Researcher: A methionine sits in a helix of our target, an HMA domain-containing protein from Prunus.

The target sequence is: MKQKITIEAQIQCDKCRSQAMKIAVAEDGVISVAFQGPNRDKMVITGDGVDAADMAKSLRKKLGYADLVSVEEITEKKA

The starting nanobody, numbered sequentially along its chain, is: DVQLQASGGGSVQAGGSLRLSCVASQNVSSLPNQGWYRQVPGSQRERVALIYGDIIVYAGSVEGRFTISRDNAKNSIYLQMNNLKPEDSAVYYCRASYDRIYWGQGTQVTVSS

Co-folded model of the target and the binder:
């Protein structure tokens, strides 16, 4: 099952952003990771079978703050 | 669809080296997440190394001994394995993601003491 996961995290610098990317791409099932928002502090992850709670926990442990904002199931043309 | 072809496995004595290759049927510059995994029978497949853009991640057990690299001109990713140990013996798989996750067939690595 494909998912779109949105996590808001404490990302204050390019090095912090690289660390967040490293953690995210290392989770099982992750296809892609992008940063969005005016401060590029929202992580948008596309995945298949990703444990979003575990990802948020891993990010929180490293960055100090990470909030799992949403998990959306992705379906073809969204029936 | 993306098809991945892994090769370069074989038998080697402890302390030796092997280089694994994985050729993609599609331009690898469009595959943002690429990596190598390994599996011993009866165990879960474990991540050995991955590349995402300029980011490289290694399993702790192989860090400093293994190097993942990418050659976009040849549509290939590689795993250079140095100072091999018997516990590195496994079937090695390459993996890539694009619109979904793609796996190559395995290549056996056997390290004898």
């Amino acid at each position: 099952m494909k998912q779109k996961i949105t996590i808001e995290a404490q990302i204050q610098c390019d090095k912090c952003r690289s660390q967040a990317m490293k953690i995210a791409v290392a989770e099982d099932g992750v296809i892609s990771v992008a940063f969005q928002g005016p401060n590029r502090d929202k992580m948008v992850i596309t995945g298949d079978g990703v444990d979003a709670a575990d990802m948020a926990k891993s990010l929180r442990k490293k960055l100090g703050y990470a909030d799992l904002v949403s998990v959306e199931e992705i379906t073809e043309k969204k029936a | 669809d993306v098809q991945l072809q892994a090769s370069g496995g074989g038998s080697v004595q402890a302390g030796g080296s092997l280089r694994l290759s994985c050729v993609a049927s599609q331009n690898v510059s469009s595959l943002p997440n690429q990596g190598w995994y390994r599996q011993v029978p009866g165990s879960q497949r474990e991540r050995v190394a991955l590349i995402y853009g300029d980011i490289i991640v290694y399993a702790g057990s192989v860090e400093g001994r293994f190097t993942i690299s990418r050659d976009n001109a040849k549509n290939s990713i590689y795993l250079q394995m140095n100072n091999l140990k018997p516990e590195d013996s496994a079937v090695y798989y390459c993996r890539a993601s694009y619109d979904r996750i793609y796996w190559g067939q395995g290549t056996q690595v056997t390290v004898s003491s």

Modeller: Every structure and binding change here is computed, not measured, and reflects a prediction of each variant's interface.

Researcher: Does mutating binder Tyr52 to Leu in CDR2 and Arg95 to Lys in CDR3 raise, lower or preserve binding?

Modeller: The starting design has no reliable pose, so its contacts are unknown. The pair lowers predicted binding, with no dependable structure to explain why. The start remains the parent, the design we build on.

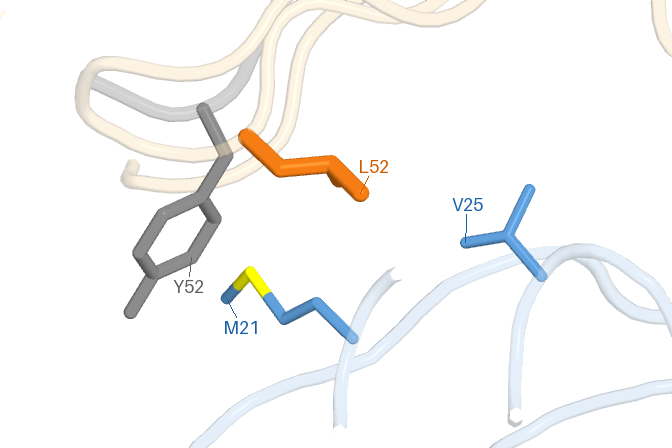
Tyr52 to Leu near target Met21 and Val25, with the old binder overlaid on the new pose, the old side chain gray, the new orange and target residues blue. Each close-up shows one of several predicted models, with close polar atoms joined by dashes; a bond that most other predictions lack is treated as absent in the text.

Researcher: Should Ile56 to Val in CDR2, with Arg95 to Tyr, bind worse than the parent?

Modeller: Yes, it is predicted to bind worse. Its placement is also uncertain, so contacts offer no explanation.

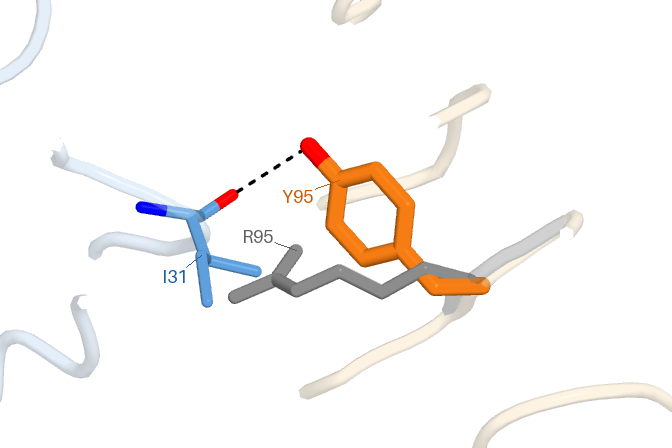
Arg95 to Tyr near target Ile31, with the old binder overlaid on the new pose.

Researcher: Do Asn33 to Ile, Leu50 to Val and Ser97 to Thr, one in each CDR, make the binder stick better?

Modeller: Yes, predicted binding improves, and this becomes the parent. A defined pose emerges: Ile33 rests against target Val25, Val30 and Ile31, Val50 meets target Val25, and Thr97 touches target Ile31 and hydrogen-bonds to its backbone. Branched side chains plausibly suit this hydrophobic patch, though no single mutation can take the credit.

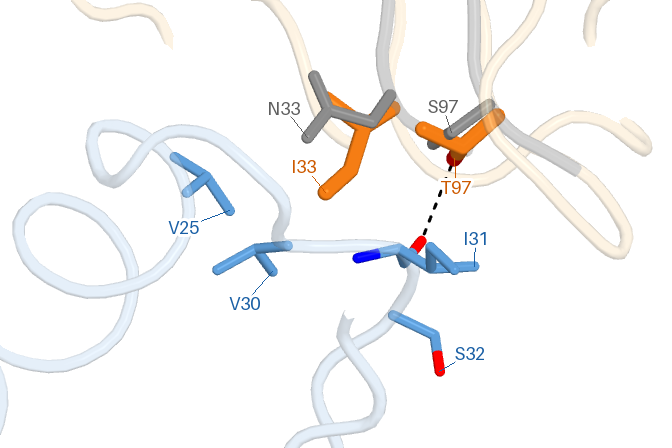
Asn33 to Ile and Ser97 to Thr beside target Val25, Val30, Ile31 and Ser32.

Researcher: What do Tyr52 to Ile, Ile55 to Leu and Arg95 to Pro do to binding?

Modeller: Tyr52 contacts target Met21, Val25 and Val33, hydrogen-bonding to the Val33 backbone. Ile55, in CDR2, lies along target Ser18, Met21 and Lys22, while Arg95 grazes target Gly29 and Val30. Predicted binding falls sharply, leaving no clear pose. Isoleucine's side chain cannot hydrogen-bond, and proline may distort the base of CDR3.

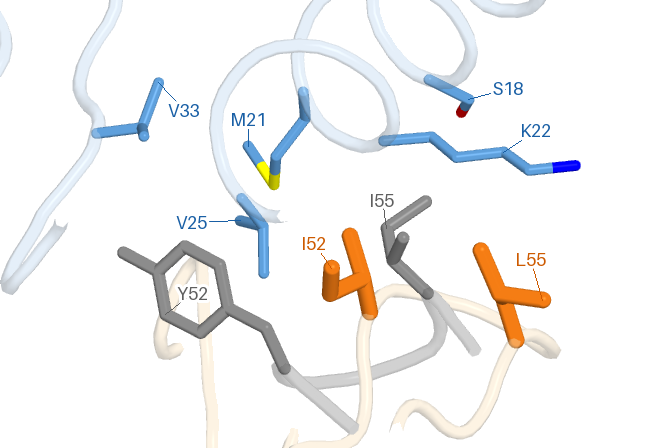
Tyr52 to Ile and Ile55 to Leu beside target Ser18, Met21, Lys22, Val25 and Val33.

Researcher: Would Ile33 to Leu, with Asp99 to Thr and Ile101 to Gly in CDR3, bind less well?

Modeller: Ile33 covers the hydrophobic patch, Asp99's backbone hydrogen-bonds to target Lys2, and Ile101 meets target Gly29. Yes, far less well in the prediction, with no settled pose. Leucine branches differently and glycine removes a side chain, so packing may suffer.

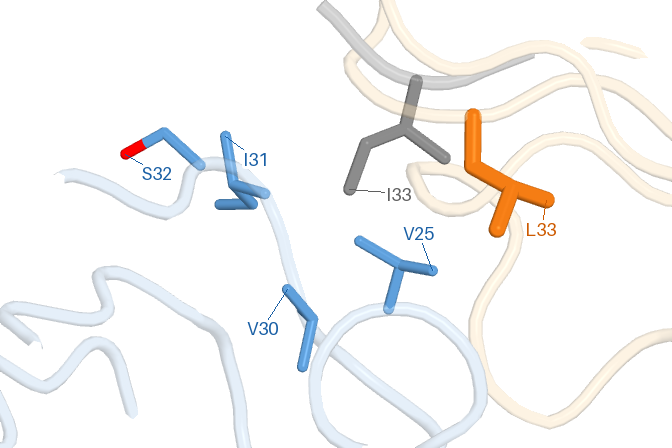
Ile33 to Leu beside target Val25, Val30, Ile31 and Ser32.

Researcher: Should we expect worse binding from Ile55 to Asn with Ile101 to Phe?

Modeller: These isoleucines touch the target's helix and Gly29, respectively. Yes, modelled binding is much worse, and the pose becomes uncertain. Asparagine may be too polar for the helix face, or phenylalanine too bulky for the loop.

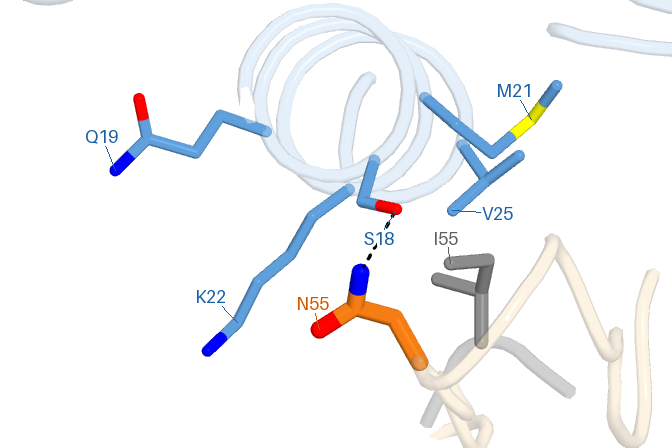
Ile55 to Asn beside target Ser18, Met21 and Lys22.

Researcher: Does Tyr52 to His, with Arg100 to Trp in CDR3, improve binding?

Modeller: Tyr52 bridges the target's helix and Val33, while Arg100 only brushes target Ile31. Yes, predicted binding improves greatly, giving a new parent. His52 keeps the hydrogen bond and helix contacts, and Trp100 lies against target Lys2 and Glu76. Binder framework Tyr37 gains packing and a hydrogen bond with target Asp28, although Ile33 leaves target Ile31. The broad indole may suit those long side chains, but histidine could contribute too.

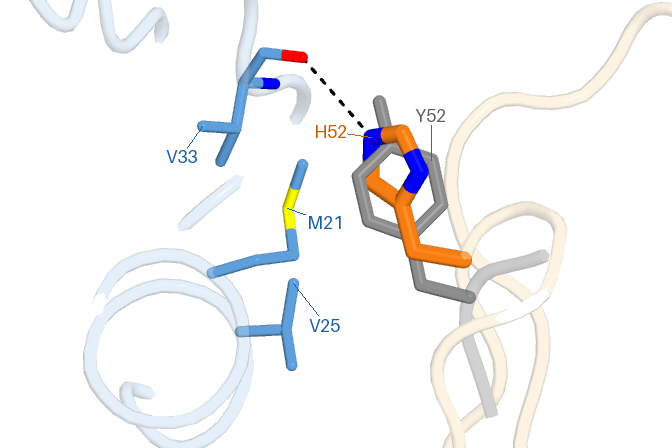
Tyr52 to His beside target Met21, Val25 and Val33.

Researcher: Do Tyr98 to Lys, Asp99 to Val and Trp100 to Ser, all in CDR3, raise, lower or preserve binding?

Modeller: Tyr98 skims target Ile31, Asp99 bonds to target Lys2, and Trp100 covers that lysine and Glu76. The mutations lower predicted binding. Val99 keeps the backbone bond, but Lys98 and Ser100 only graze target Ile31, and binder Tyr37 loses its packing. Removing the indole is a likely cost.

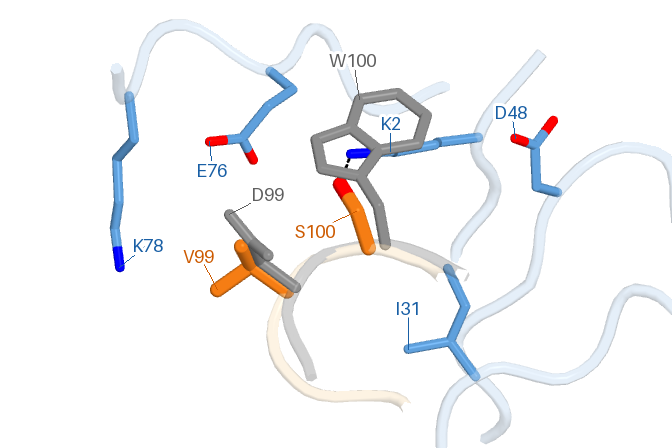
Trp100 to Ser and Asp99 to Val beside target Lys2, Ile31 and Glu76.

Researcher: Would Val57 to Pro in CDR2, with Ile101 to Leu, bind less well than the parent?

Modeller: Val57 touches target Lys22, and Ile101 now meets target Gly29 and Ile31. Yes, computed binding is far weaker, without a trustworthy pose. Proline may disturb the backbone, or leucine may fit poorly.

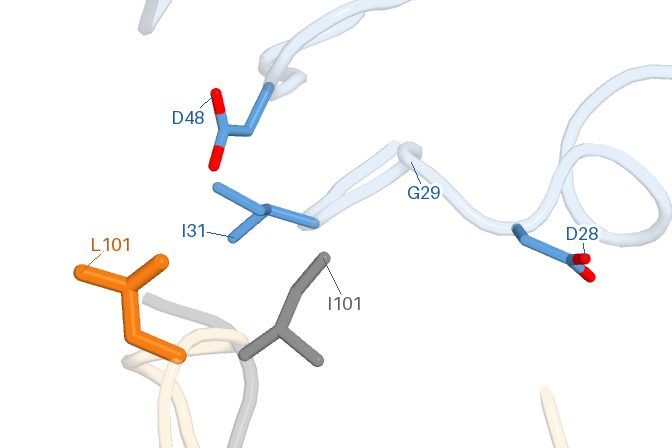
Ile101 to Leu, overlaid on the parent's pose, near target Asp28, Gly29 and Ile31.

Researcher: Should Val57 to Phe with Asp99 to Asn bind worse?

Modeller: The old residues contact target Lys22 and Lys2, respectively. Yes, it is predicted to be much worse, and no clear pose remains. A ring might crowd the helix, though asparagine's effect cannot be separated.

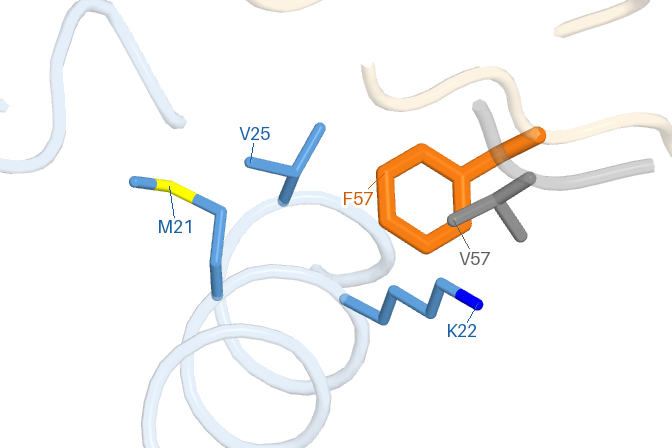
Val57 to Phe beside target Met21, Lys22 and Val25.

Researcher: Do Ile55 to Pro and Asp99 to Pro help the binder stick?

Modeller: Ile55 lines the target's helix, and Asp99 reaches target Lys2 through its own backbone. No, predicted binding drops steeply, and placement is unreliable. Proline restricts the backbone and lacks an amide hydrogen, which could disrupt either loop.

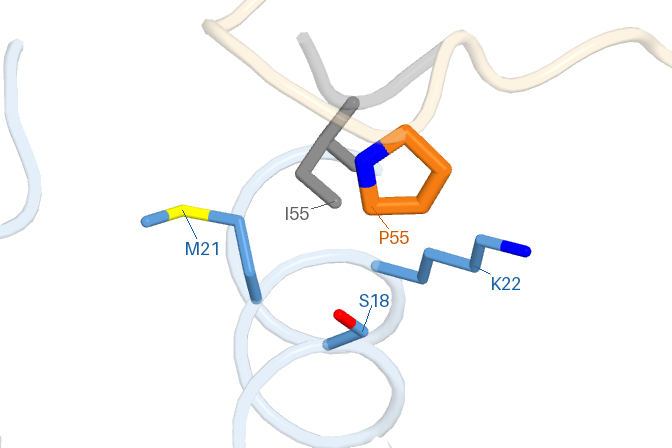
Ile55 to Pro, overlaid on the parent's pose, near target Ser18, Met21 and Lys22.

Researcher: How does binding respond to Gln34 to Leu in CDR1, His52 to Tyr and Trp100 to Arg?

Modeller: Gln34 has no consistent contact, His52 engages target Met21, Val25 and Val33, and Trp100 meets target Lys2 and Glu76. Predicted binding falls. Tyr52 keeps histidine's contacts, Leu34 adds none, and Arg100 merely brushes target Ile31. Binder Ile33 regains target Ile31, but binder Pro32 and Tyr37 lose target Ser32 and Asp28. Those losses, with the indole's, probably outweigh the gain.

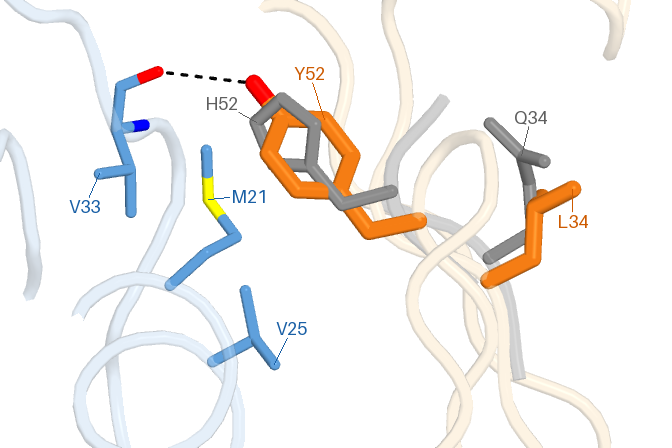
His52 to Tyr and Gln34 to Leu, with target Met21, Val25 and Val33.

Researcher: Would Tyr98 to Arg with Trp100 to Arg bind less well?

Modeller: Tyr98 hardly reaches target Ile31, whereas Trp100 rests on target Lys2 and Glu76. Yes, weaker binding is expected. Both arginines make only glancing contacts, and Ile101 loses target Ile31. Flexible, positive side chains may be poor substitutes for rings near a lysine.

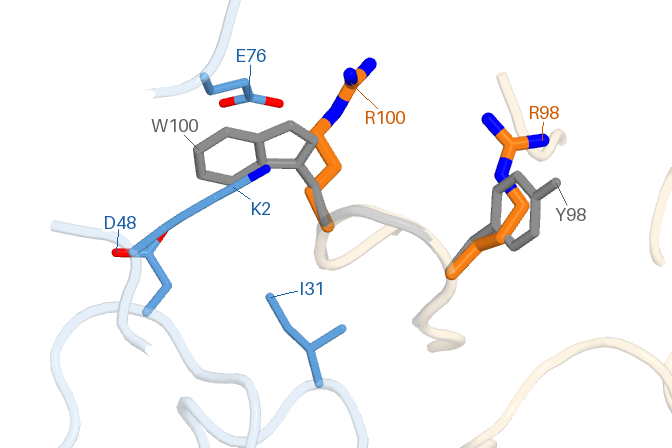
Trp100 to Arg and Tyr98 to Arg beside target Lys2, Ile31 and Glu76.

Researcher: Should Pro32 to Met in CDR1, Ile33 to Met and Val50 to Ser bind worse than the parent?

Modeller: Pro32 touches target Ser32, Ile33 meets target Val25 and Val30, and Val50 shares Val25. Yes, far worse by prediction, with no dependable pose. Flexible methionines and a polar serine may cover the valines poorly.

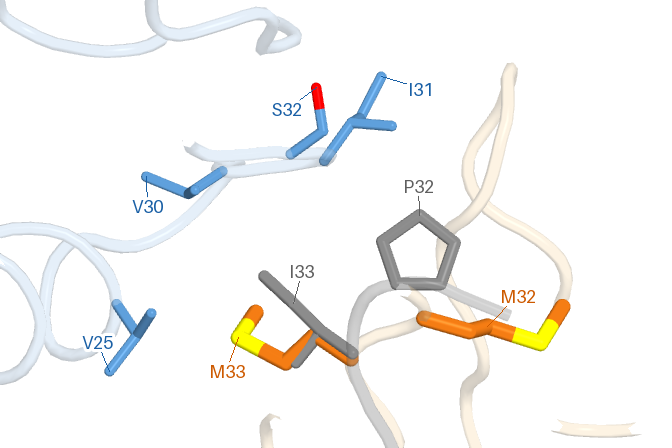
Ile33 to Met and Pro32 to Met beside target Val25, Val30, Ile31 and Ser32.

Researcher: Do Pro32 to Ala, His52 to Tyr and Thr97 to Val strengthen binding?

Modeller: Pro32 sits against target Ser32, while His52 and Thr97 hydrogen-bond to the target backbone at Val33 and Ile31. No, modelled binding is much weaker, and the pose is unresolved. Valine has threonine's shape without its hydroxyl, so a lost hydrogen bond is one plausible cause.

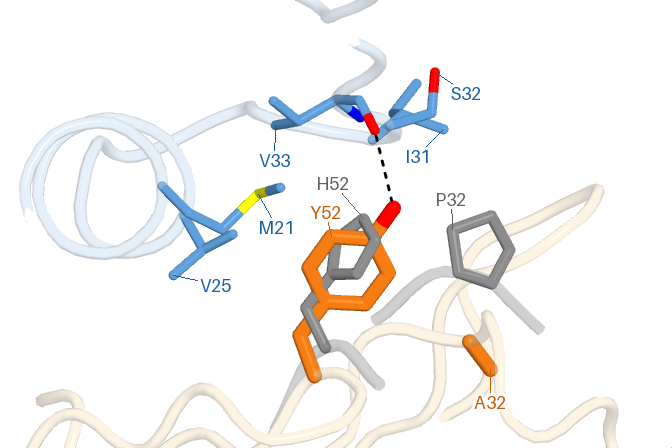
His52 to Tyr and Pro32 to Ala beside target Met21, Val25, Ser32 and Val33.

Researcher: Does Thr97 to Asp with Ile101 to Tyr raise, lower or preserve binding?

Modeller: Both old residues touch target Ile31, and Ile101 also meets target Gly29. The pair greatly lowers predicted binding, leaving no reliable pose. A charge beside that hydrophobic residue, or a bulky ring, may be hard to accommodate.

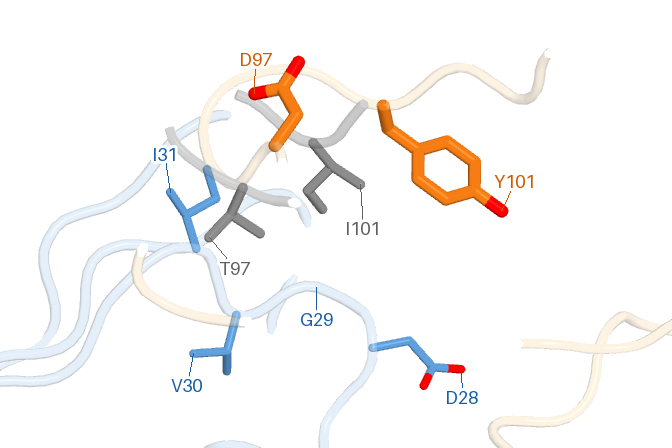
Ile101 to Tyr and Thr97 to Asp, overlaid on the parent's pose, near target Asp28, Gly29, Val30 and Ile31.

Researcher: Would Pro32 to Asn with Asp99 to Val bind less well?

Modeller: Pro32 contacts target Ser32, and Asp99's backbone bonds to target Lys2. No, it is predicted to bind better, and both mutations are kept. Those contacts persist, and Asn32 adds a hydrogen bond to the target's Ile31 backbone. That bond may explain the gain, though valine could also help.

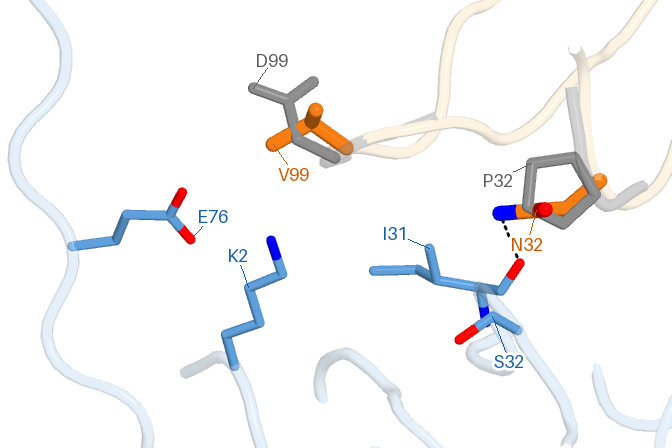
Asp99 to Val and Pro32 to Asn beside target Lys2, Ile31, Ser32 and Glu76.

Researcher: Which design is best overall?

Modeller: That one, with far better predicted binding than the start and moderate confidence in its interface. It carries Asn32, Ile33, Val50, His52, Thr97, Val99 and Trp100.

Its sequence is: DVQLQASGGGSVQAGGSLRLSCVASQNVSSLNIQGWYRQVPGSQRERVAVIHGDIIVYAGSVEGRFTISRDNAKNSIYLQMNNLKPEDSAVYYCRATYVWIYWGQGTQVTVSS

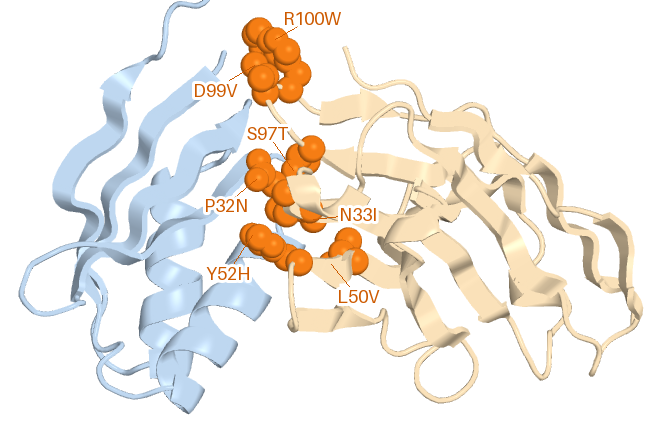
The final complex, with the target pale blue, the binder pale orange and side chains that differ from the start as orange spheres.

Researcher: What does this target want from a binder?

Modeller: The predictions favor compact hydrophobic side chains: Ile33 and Val50 around target Val25, Ile55 and Val57 along the helix, and Ile101 against target Gly29 and Ile31. They favor rings too, with His52 on target Met21 and Val25, and Trp100 across target Lys2, Glu76 and Lys78.

Polar binder residues hydrogen-bond to the target's backbone: Asn32 and Thr97 at Ile31, Arg47 at Ala26, and Arg95 at Asp28. Binder Tyr37 also bonds to that aspartate, and position 99 uses its own backbone.

Because the mutations come in groups, individual preferences remain inferences. Still, the predictions disfavor designs that replace Trp100 or Thr97, put aromatic bulk at 57 or 101, make 50 or 55 polar, or introduce proline into the contacting loops.